Q: The target is an SH2 domain-containing protein from Euteleostomi.

Target sequence: MAGNAADSANHLPYFFGNITREEAEDYLVQGGMMDGLYLLRQSRNYLGGFALSVAHNRKAHHYTIERELNGTYAISGGRTHASPADLCHYHSQETDGLICLLKKPFNRPPGVQPKTGPFEDLKESLIREYVKQTWNLQGQALEQAIISQKPQLEKLIATTAHEKMPWFHGNISRDESEQTVLIGSKTNGKFL

Starting minibinder: QFRREHEESREELEFVLLFLRRFLRHLRRTYRSREIQRLIEEIFRLVREIRELARRGEYDRMEEVLAELLRILKRLFKAVDEEQNQ

This is the structural model for those sequences.
């Protein structure tokens, strides 16, 4: 996933990531279900949307925030905003189609990070197993390698760079020298 | 018009799924247990389903199938680890 939508909200303390509608309601209950209590989450459209969950009359109300072609954000039929945070700020002052004003964000409890979606988790699982199998690492050495090189590892699995791995290809056999392909995977050192 | 971020995300998904298929072919040749073989076949089926859902723009359902694929993949990697470490 390009992850650009999640990146624009990960810094917000009231952004919960890829939680379900039901999990959002549970958090709003934990926060007291006061009118105007709200949180932001990734929408079920994993490819770029958010959802706003708002408490009112002891019920949760959910609004999909779509990303426009120009990189701005809007609830369907509403005005556009530069960021999900700007959208939330606007609706703290203007109801403009919502059930009520946004009064107070429900911030993530201490230690709780935005939840990743299944595509991000898939990439994480692939990275871990790839490093384990091909770098022959385990335990803390494995964890430290992943942490230190995560951006490079994510690039490897999500772009054409992985096409240079010998066990991927029947179609590099003509282009392969005995040393070049195998050495490249390790001697590019900062692989990843 | 097709949004740039959706196009880039679909391209990334395709590359990751390609990496996954090739990595699992490697594991299938390395680990011969019937459980590992069966789990890999199930994952290939789920990959095909994910690609079709993405092509049709059915992203909510695609996310559900991705979550199922992830559960099977974790079982596969656990089975691989157990066979590797005996």
């Amino acid at each position: 996933m390009a992850g650009n939508a999640a990146d624009s909200a990960n810094h917000l303390p009231y952004f919960f990531g890829n939680i379900t509608r039901e999990e959002a309601e549970d958090y709003l209950v934990q926060g007291g279900m006061m009118d105007g209590l709200y949180l932001l989450r990734q929408s079920r459209n994993y490819l770029g949307g958010f959802a706003l969950s708002v408490a009112h009359n002891r019920k949760a109300h959910h609004y999909t925030i779509e990303r426009e072609l120009n990189g701005t954000y809007a609830i369907s039929g509403g005005r556009t905003h530069a960021s999900p945070a700007d959208l939330c700020h606007y609706h703290s002052q203007e109801t403009d189609g919502l059930i009520c004003l946004l009064k107070k964000p429900f911030n993530r409890p201490p230690g709780v990070q935005p939840k990743t979606g299944p595509f991000e988790d898939l990439k994480e699982s692939l990275i871990r197993e790839y490093v384990k199998q091909t770098w022959n690492l385990q335990g803390q050495a494995l964890e430290q390698a992943i942490i230190s090189q995560k951006p490079q590892l994510e690039k490897l699995i999500a772009t054409t760079a992985h096409e240079k791995m010998p066990w991927f290809h029947g179609n590099i056999s003509r282009d392969e020298s005995e040393q070049t392909v195998l050495i490249g995977s390790k001697t590019n050192g900062k692989f990843l | 018009q097709f949004r740039r971020e959706h196009e880039e995300s679909r391209e990334e998904l395709e590359f990751v799924l390609l990496f996954l298929r090739r990595f699992l072919r490697h594991l299938r040749r390395t680990y011969r247990s019937r459980e590992i073989q069966r789990l890999i076949e199930e994952i290939f089926r789920l990959v095909r389903e994910i690609r079709e859902l993405a092509r049709r723009g059915e992203y909510d359902r695609m996310e559900e199938v991705l979550a199922e694929l992830l559960r099977i993949l974790k079982r596969l990697f656990k089975a691989v680890d157990e066979e590797q470490n005996q």

A: All structures and binding effects discussed here are computed predictions, not laboratory measurements.

Q: How do the binder replacements R3E, Y31H and Y59H alter recognition of the target?

A: Predicted recognition is essentially unchanged. Loop position 3 makes no steady contact either way. Loop position 31 loses its hydrogen bond to target Q133, and the smaller H59, in helix 3, keeps target N45 but loses L47. The starting design remains the parent.

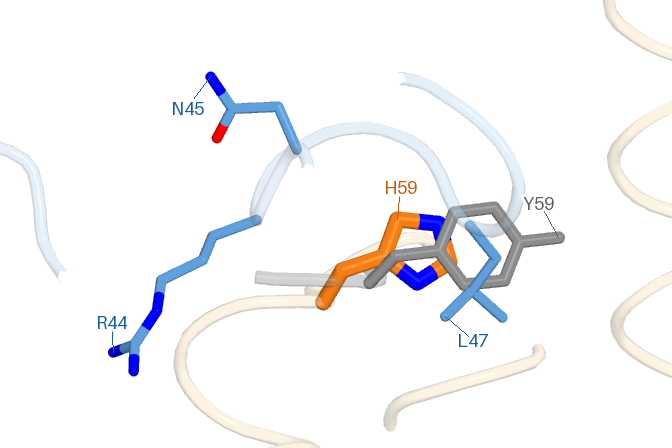
Y59H near target R44, N45 and L47, with the old side chain gray, the new one orange and target residues blue. Only one of the repeated predictions is pictured each time, with dashes for its possible hydrogen bonds; the discussion ignores those that don't recur across predictions.

Q: Do R3N and V16T raise binding?

A: They don't; predicted binding is flat. Position 3 stays unengaged. In helix 1, V16 rests against target F119, L122, K123, I157 and A158. The more polar threonine keeps F119 and forms a backbone hydrogen bond with I157 in a shifted pose, perhaps offsetting the lost packing.

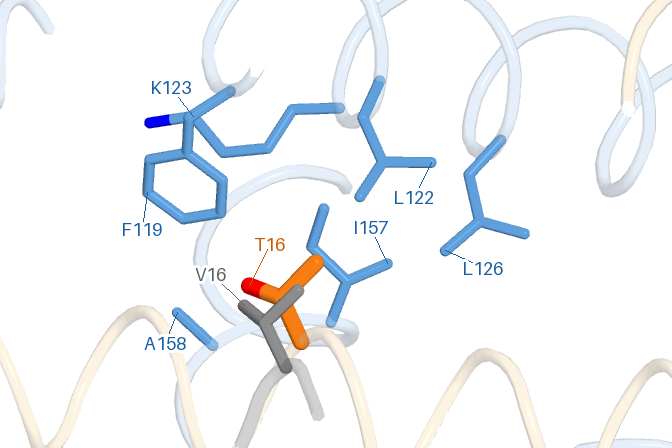
V16T among target F119, L122, I157 and A158.

Q: Would E8K with R29Q help or hurt the interaction?

A: Neither, really, in the model. Both helix 1 positions are peripheral: K8 gains a glancing contact with target L69, while position 29 gives up one with target W167.

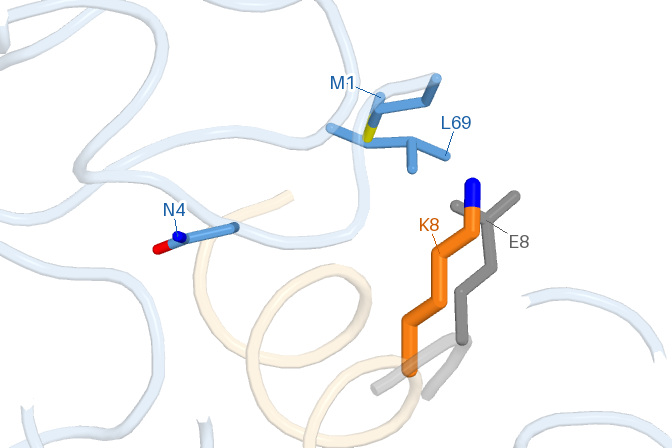
E8K near target M1, N4 and L69.

Q: Does the F23L, F77Y, D81F variant show enhanced affinity over the parent?

A: No, predicted affinity is diminished. In helix 1, F23 lies against target E129, Y130, Q133 and W167, whereas the smaller leucine reaches only E129. In helix 3, Y77 hydrogen-bonds to target S125, but F81 cannot keep the salt bridge to target K132. Reduced packing at 23 may contribute, though no replacement is isolated.

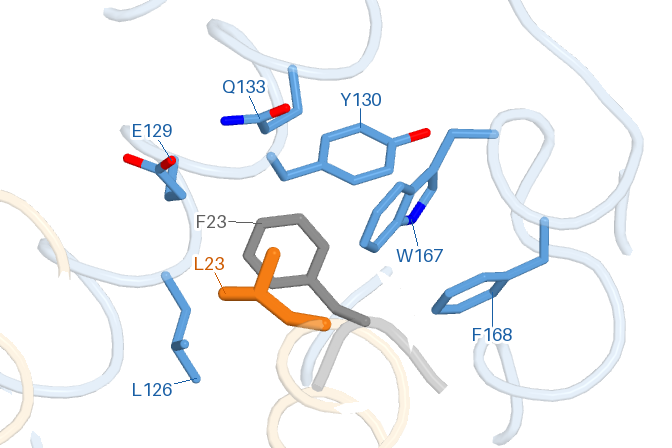
F23L near target E129, Y130, Q133 and W167.

Q: How is the thermodynamic favourability of binding affected by L18A, F23Y and D81A?

A: It is predicted to be about the same. Helix 1 position 18 only grazes target H162 either way. Y23 trades target Y130 and Q133 for F168 and a hydrogen bond to E129, retaining W167. A81 loses the bridge to target K132, suggesting that it is dispensable or compensated here.

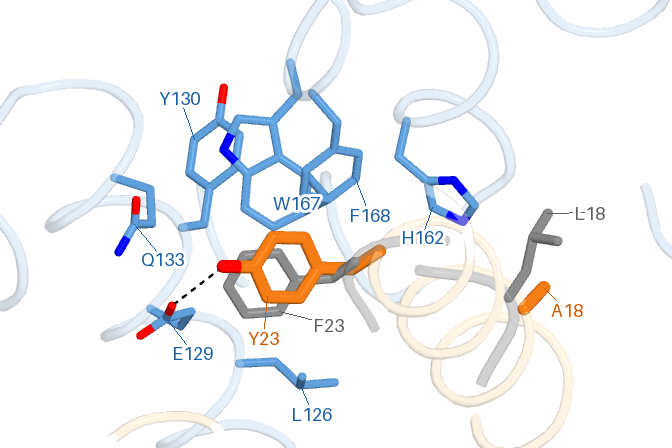
F23Y and L18A with target E129, H162, W167 and F168.

Q: How do Y59L and D81E alter recognition?

A: Modelled recognition is unchanged. Like histidine earlier, L59 keeps target N45 and loses L47. E81 preserves the negative charge and the salt bridge to target K132.

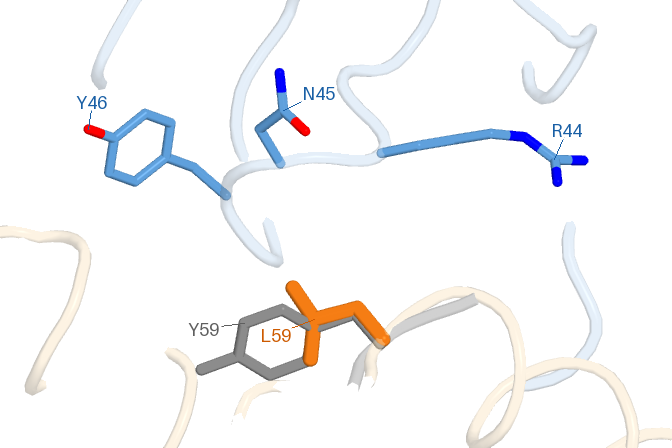
Y59L near target R44, N45 and Y46, with the old binder overlaid on the new pose.

Q: Say whether R22M with E63D raises binding.

A: It doesn't; computed binding is flat. In helix 1, methionine's long chain lies against target F168 as arginine's does. In helix 3, the shorter D63 keeps target P118 but loses the hydrogen bond to N18.

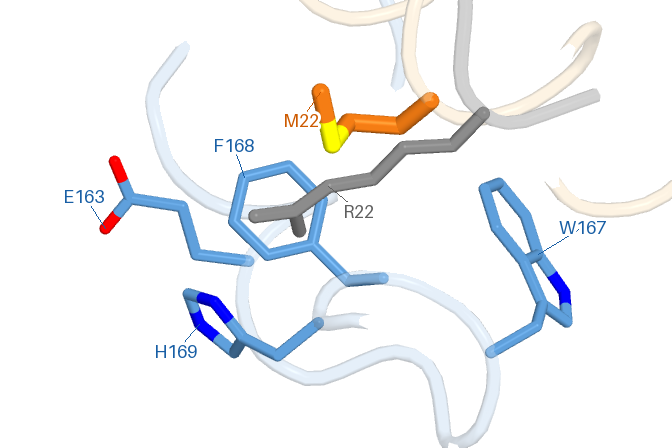
R22M near target W167 and F168.

Q: Would E63H and F77Q help or hurt?

A: Neither, by prediction. H63 also keeps target P118 without bonding to N18, so that bond looks optional. Q77 exchanges aromatic packing against target S125 and E129 for a hydrogen bond to S125.

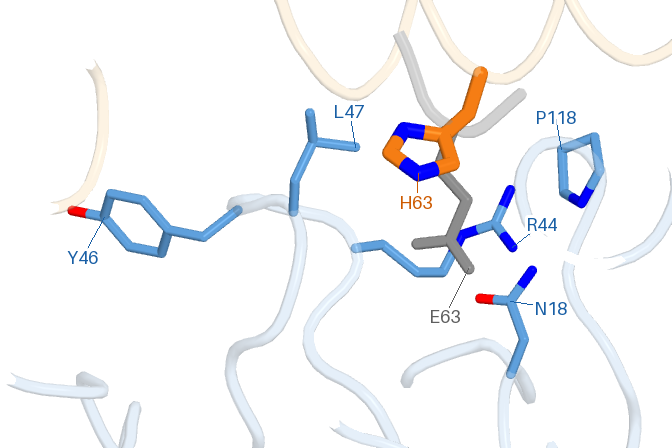
E63H near target N18, R44 and P118.

Q: Does the E5D, F19M, K74I variant show enhanced affinity?

A: No, predicted affinity is greatly diminished. In helix 1, F19 nestles among target L126, Y130, I157, H162, W167 and F168; methionine meets only M165 and F168, and the pose shifts. The shorter D5 loses the salt bridge to target R67 and meets L69 instead, while helix 3 position 74 loses a faint contact with target S125. Removing the ring from a largely hydrophobic patch is the likeliest cause, though unproven. The parent is still the starting design.

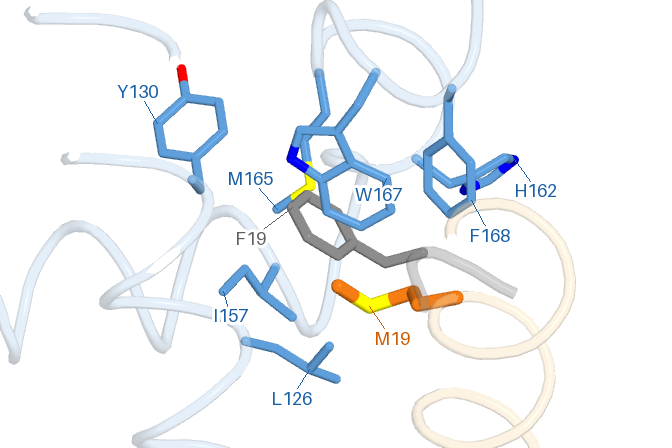
F19M among target L126, Y130, M165 and F168.

Q: How do E12R, F23R and L66G affect the favourability of binding?

A: It goes up in the prediction, and this variant becomes the parent. Reversing the charge at helix 1 position 12 gives up target F119, A158 and the K123 salt bridge for contact with N4 and a hydrogen bond to the G3 backbone. R23 lays its long chain against target L126 and Y130. In helix 3, G66 loses most contact with target P118.

The pose shifts, bringing binder I50 and M62 onto target F119. That repacking may explain the gain, but no single replacement can be credited.

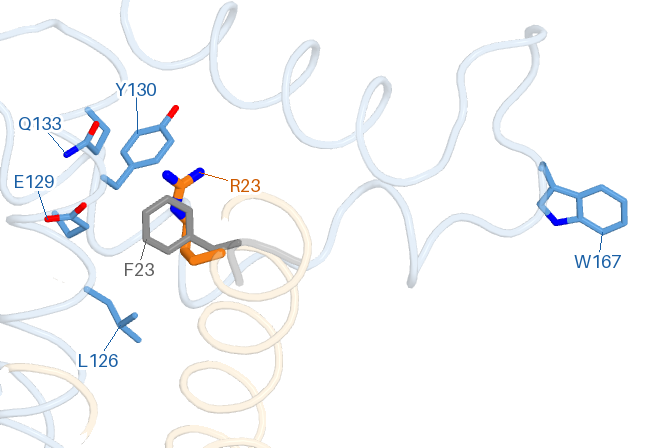
F23R near target L126, E129 and Y130.

Q: How do F15N and L73A alter recognition?

A: Predicted recognition improves, and both carry forward into the parent. Helix 1 position 15 moves from target I157 and A158 to A161. In helix 3, A73 loses target L126 and only brushes L122. Binder F19 gains target T160, so smaller neighbours may let it settle, but the contacts don't clearly explain the improvement.

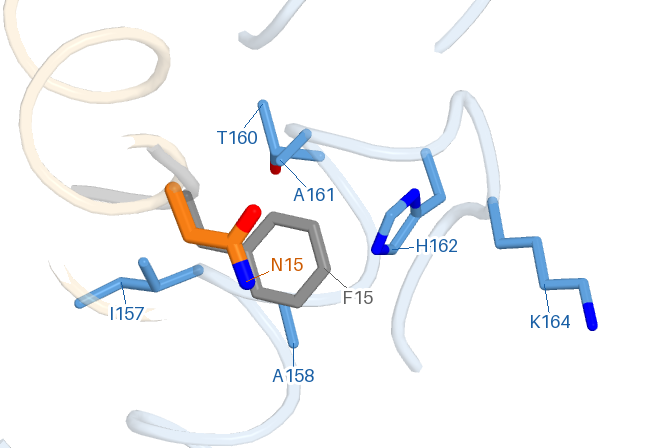
F15N near target I157, A158 and A161.

Q: Do E5A and S9H raise binding?

A: They don't; expected binding is flat. Early in helix 1, alanine at 5 still touches target R67 but loses the salt bridge, along with G48 and L69. The larger H9 keeps target L47 and adds G48, possibly compensating.

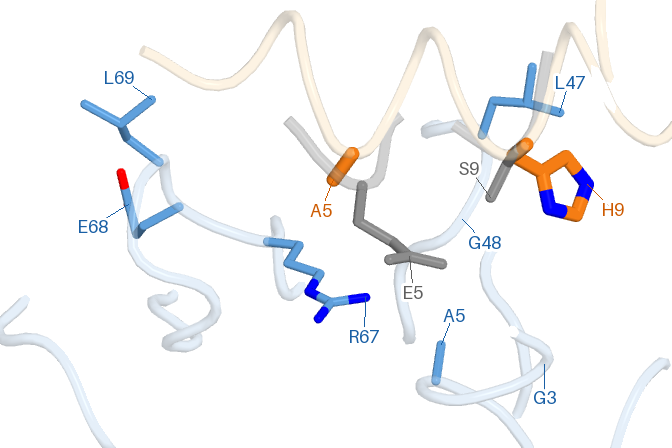
E5A and S9H near target L47, G48 and R67.

Q: Would E5P, E8P and R12E help or hurt?

A: Hurt, the model predicts. The pose shifts and all these positions disengage: 5 from target G48, R67 and L69, 8 from L69, and 12 from M1 and G3. Prolines lack the backbone NH that helices use and may disturb helix 1, but losing the arginine could also matter.

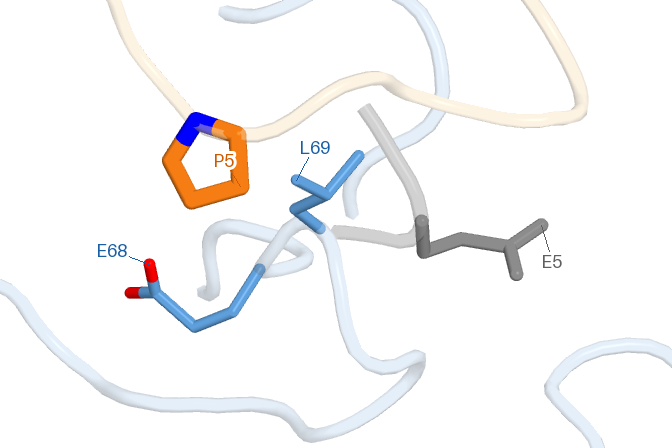
E5P near target E68 and L69, with the old binder overlaid on the new pose.

Q: Does the R12H, L70F variant show enhanced affinity over the parent?

A: No, modelled affinity is diminished. The shorter H12 touches target A2, losing M1 and the hydrogen bond to G3. In helix 3, F70 meets target D121 and L122 just as leucine does. This again points toward binder R12, although the added bulk at 70 cannot be excluded.

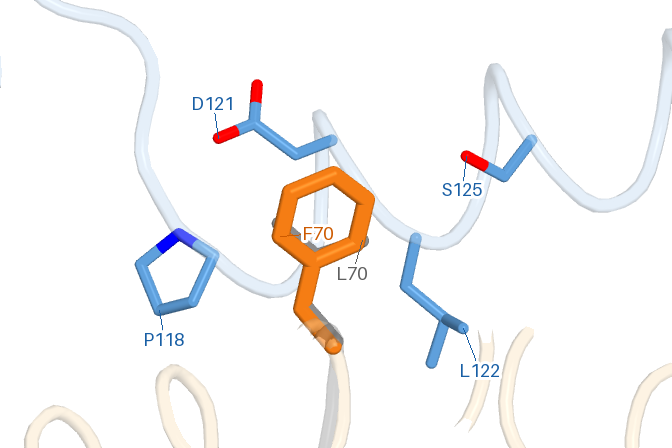
L70F near target D121 and L122.

Q: How is the favourability of binding affected by E5P and R22N?

A: It is essentially unaffected in the prediction. P5 only skims target R67 and L69. N22 loses arginine's hydrogen bond to the target T160 backbone and its salt bridge to E163. Binder E8 now pairs with target R67, perhaps standing in for E5. Proline at 5 alone therefore seems unlikely to explain the earlier decline.

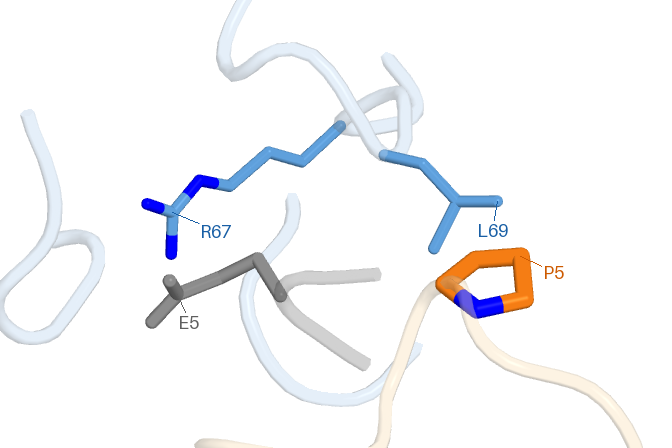
E5P near target R67 and L69, with the old binder overlaid on the new pose.

Q: Which design is best overall?

A: The one carrying E12R, F15N, F23R, L66G and L73A. It is predicted to bind far better than the start, with a confidently modelled interface.

Final sequence: QFRREHEESRERLENVLLFLRRRLRHLRRTYRSREIQRLIEEIFRLVREIRELARRGEYDRMEEVGAELLRIAKRLFKAVDEEQNQ

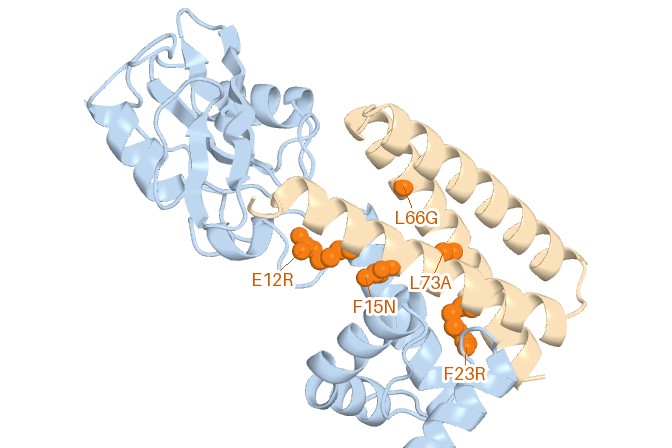
The final complex, with the target pale blue, the binder pale orange and side chains that differ from the start as orange spheres.

Q: What does this target want from a binder?

A: The predictions favour a hydrophobic core: binder L13, I50 and M62 on target F119, binder V16, L69 and L70 on target L122, and an aromatic ring at 19 against target L126, Y130 and I157. They also favour arginine at 12, reaching the target G3 backbone, and a long or aromatic side chain at 23. Smaller residues at 15, 66 and 73 accompany the gains, though all these preferences are inferred from contacts and combined replacements.

Binder positions 5, 22, 59, 63, 77 and 81 each tolerate some change, even when a contact disappears. The predictions argue against combinations that remove the ring at 19, shrink 23 to leucine, or replace R12, whether alongside paired prolines in helix 1 or extra bulk at 70.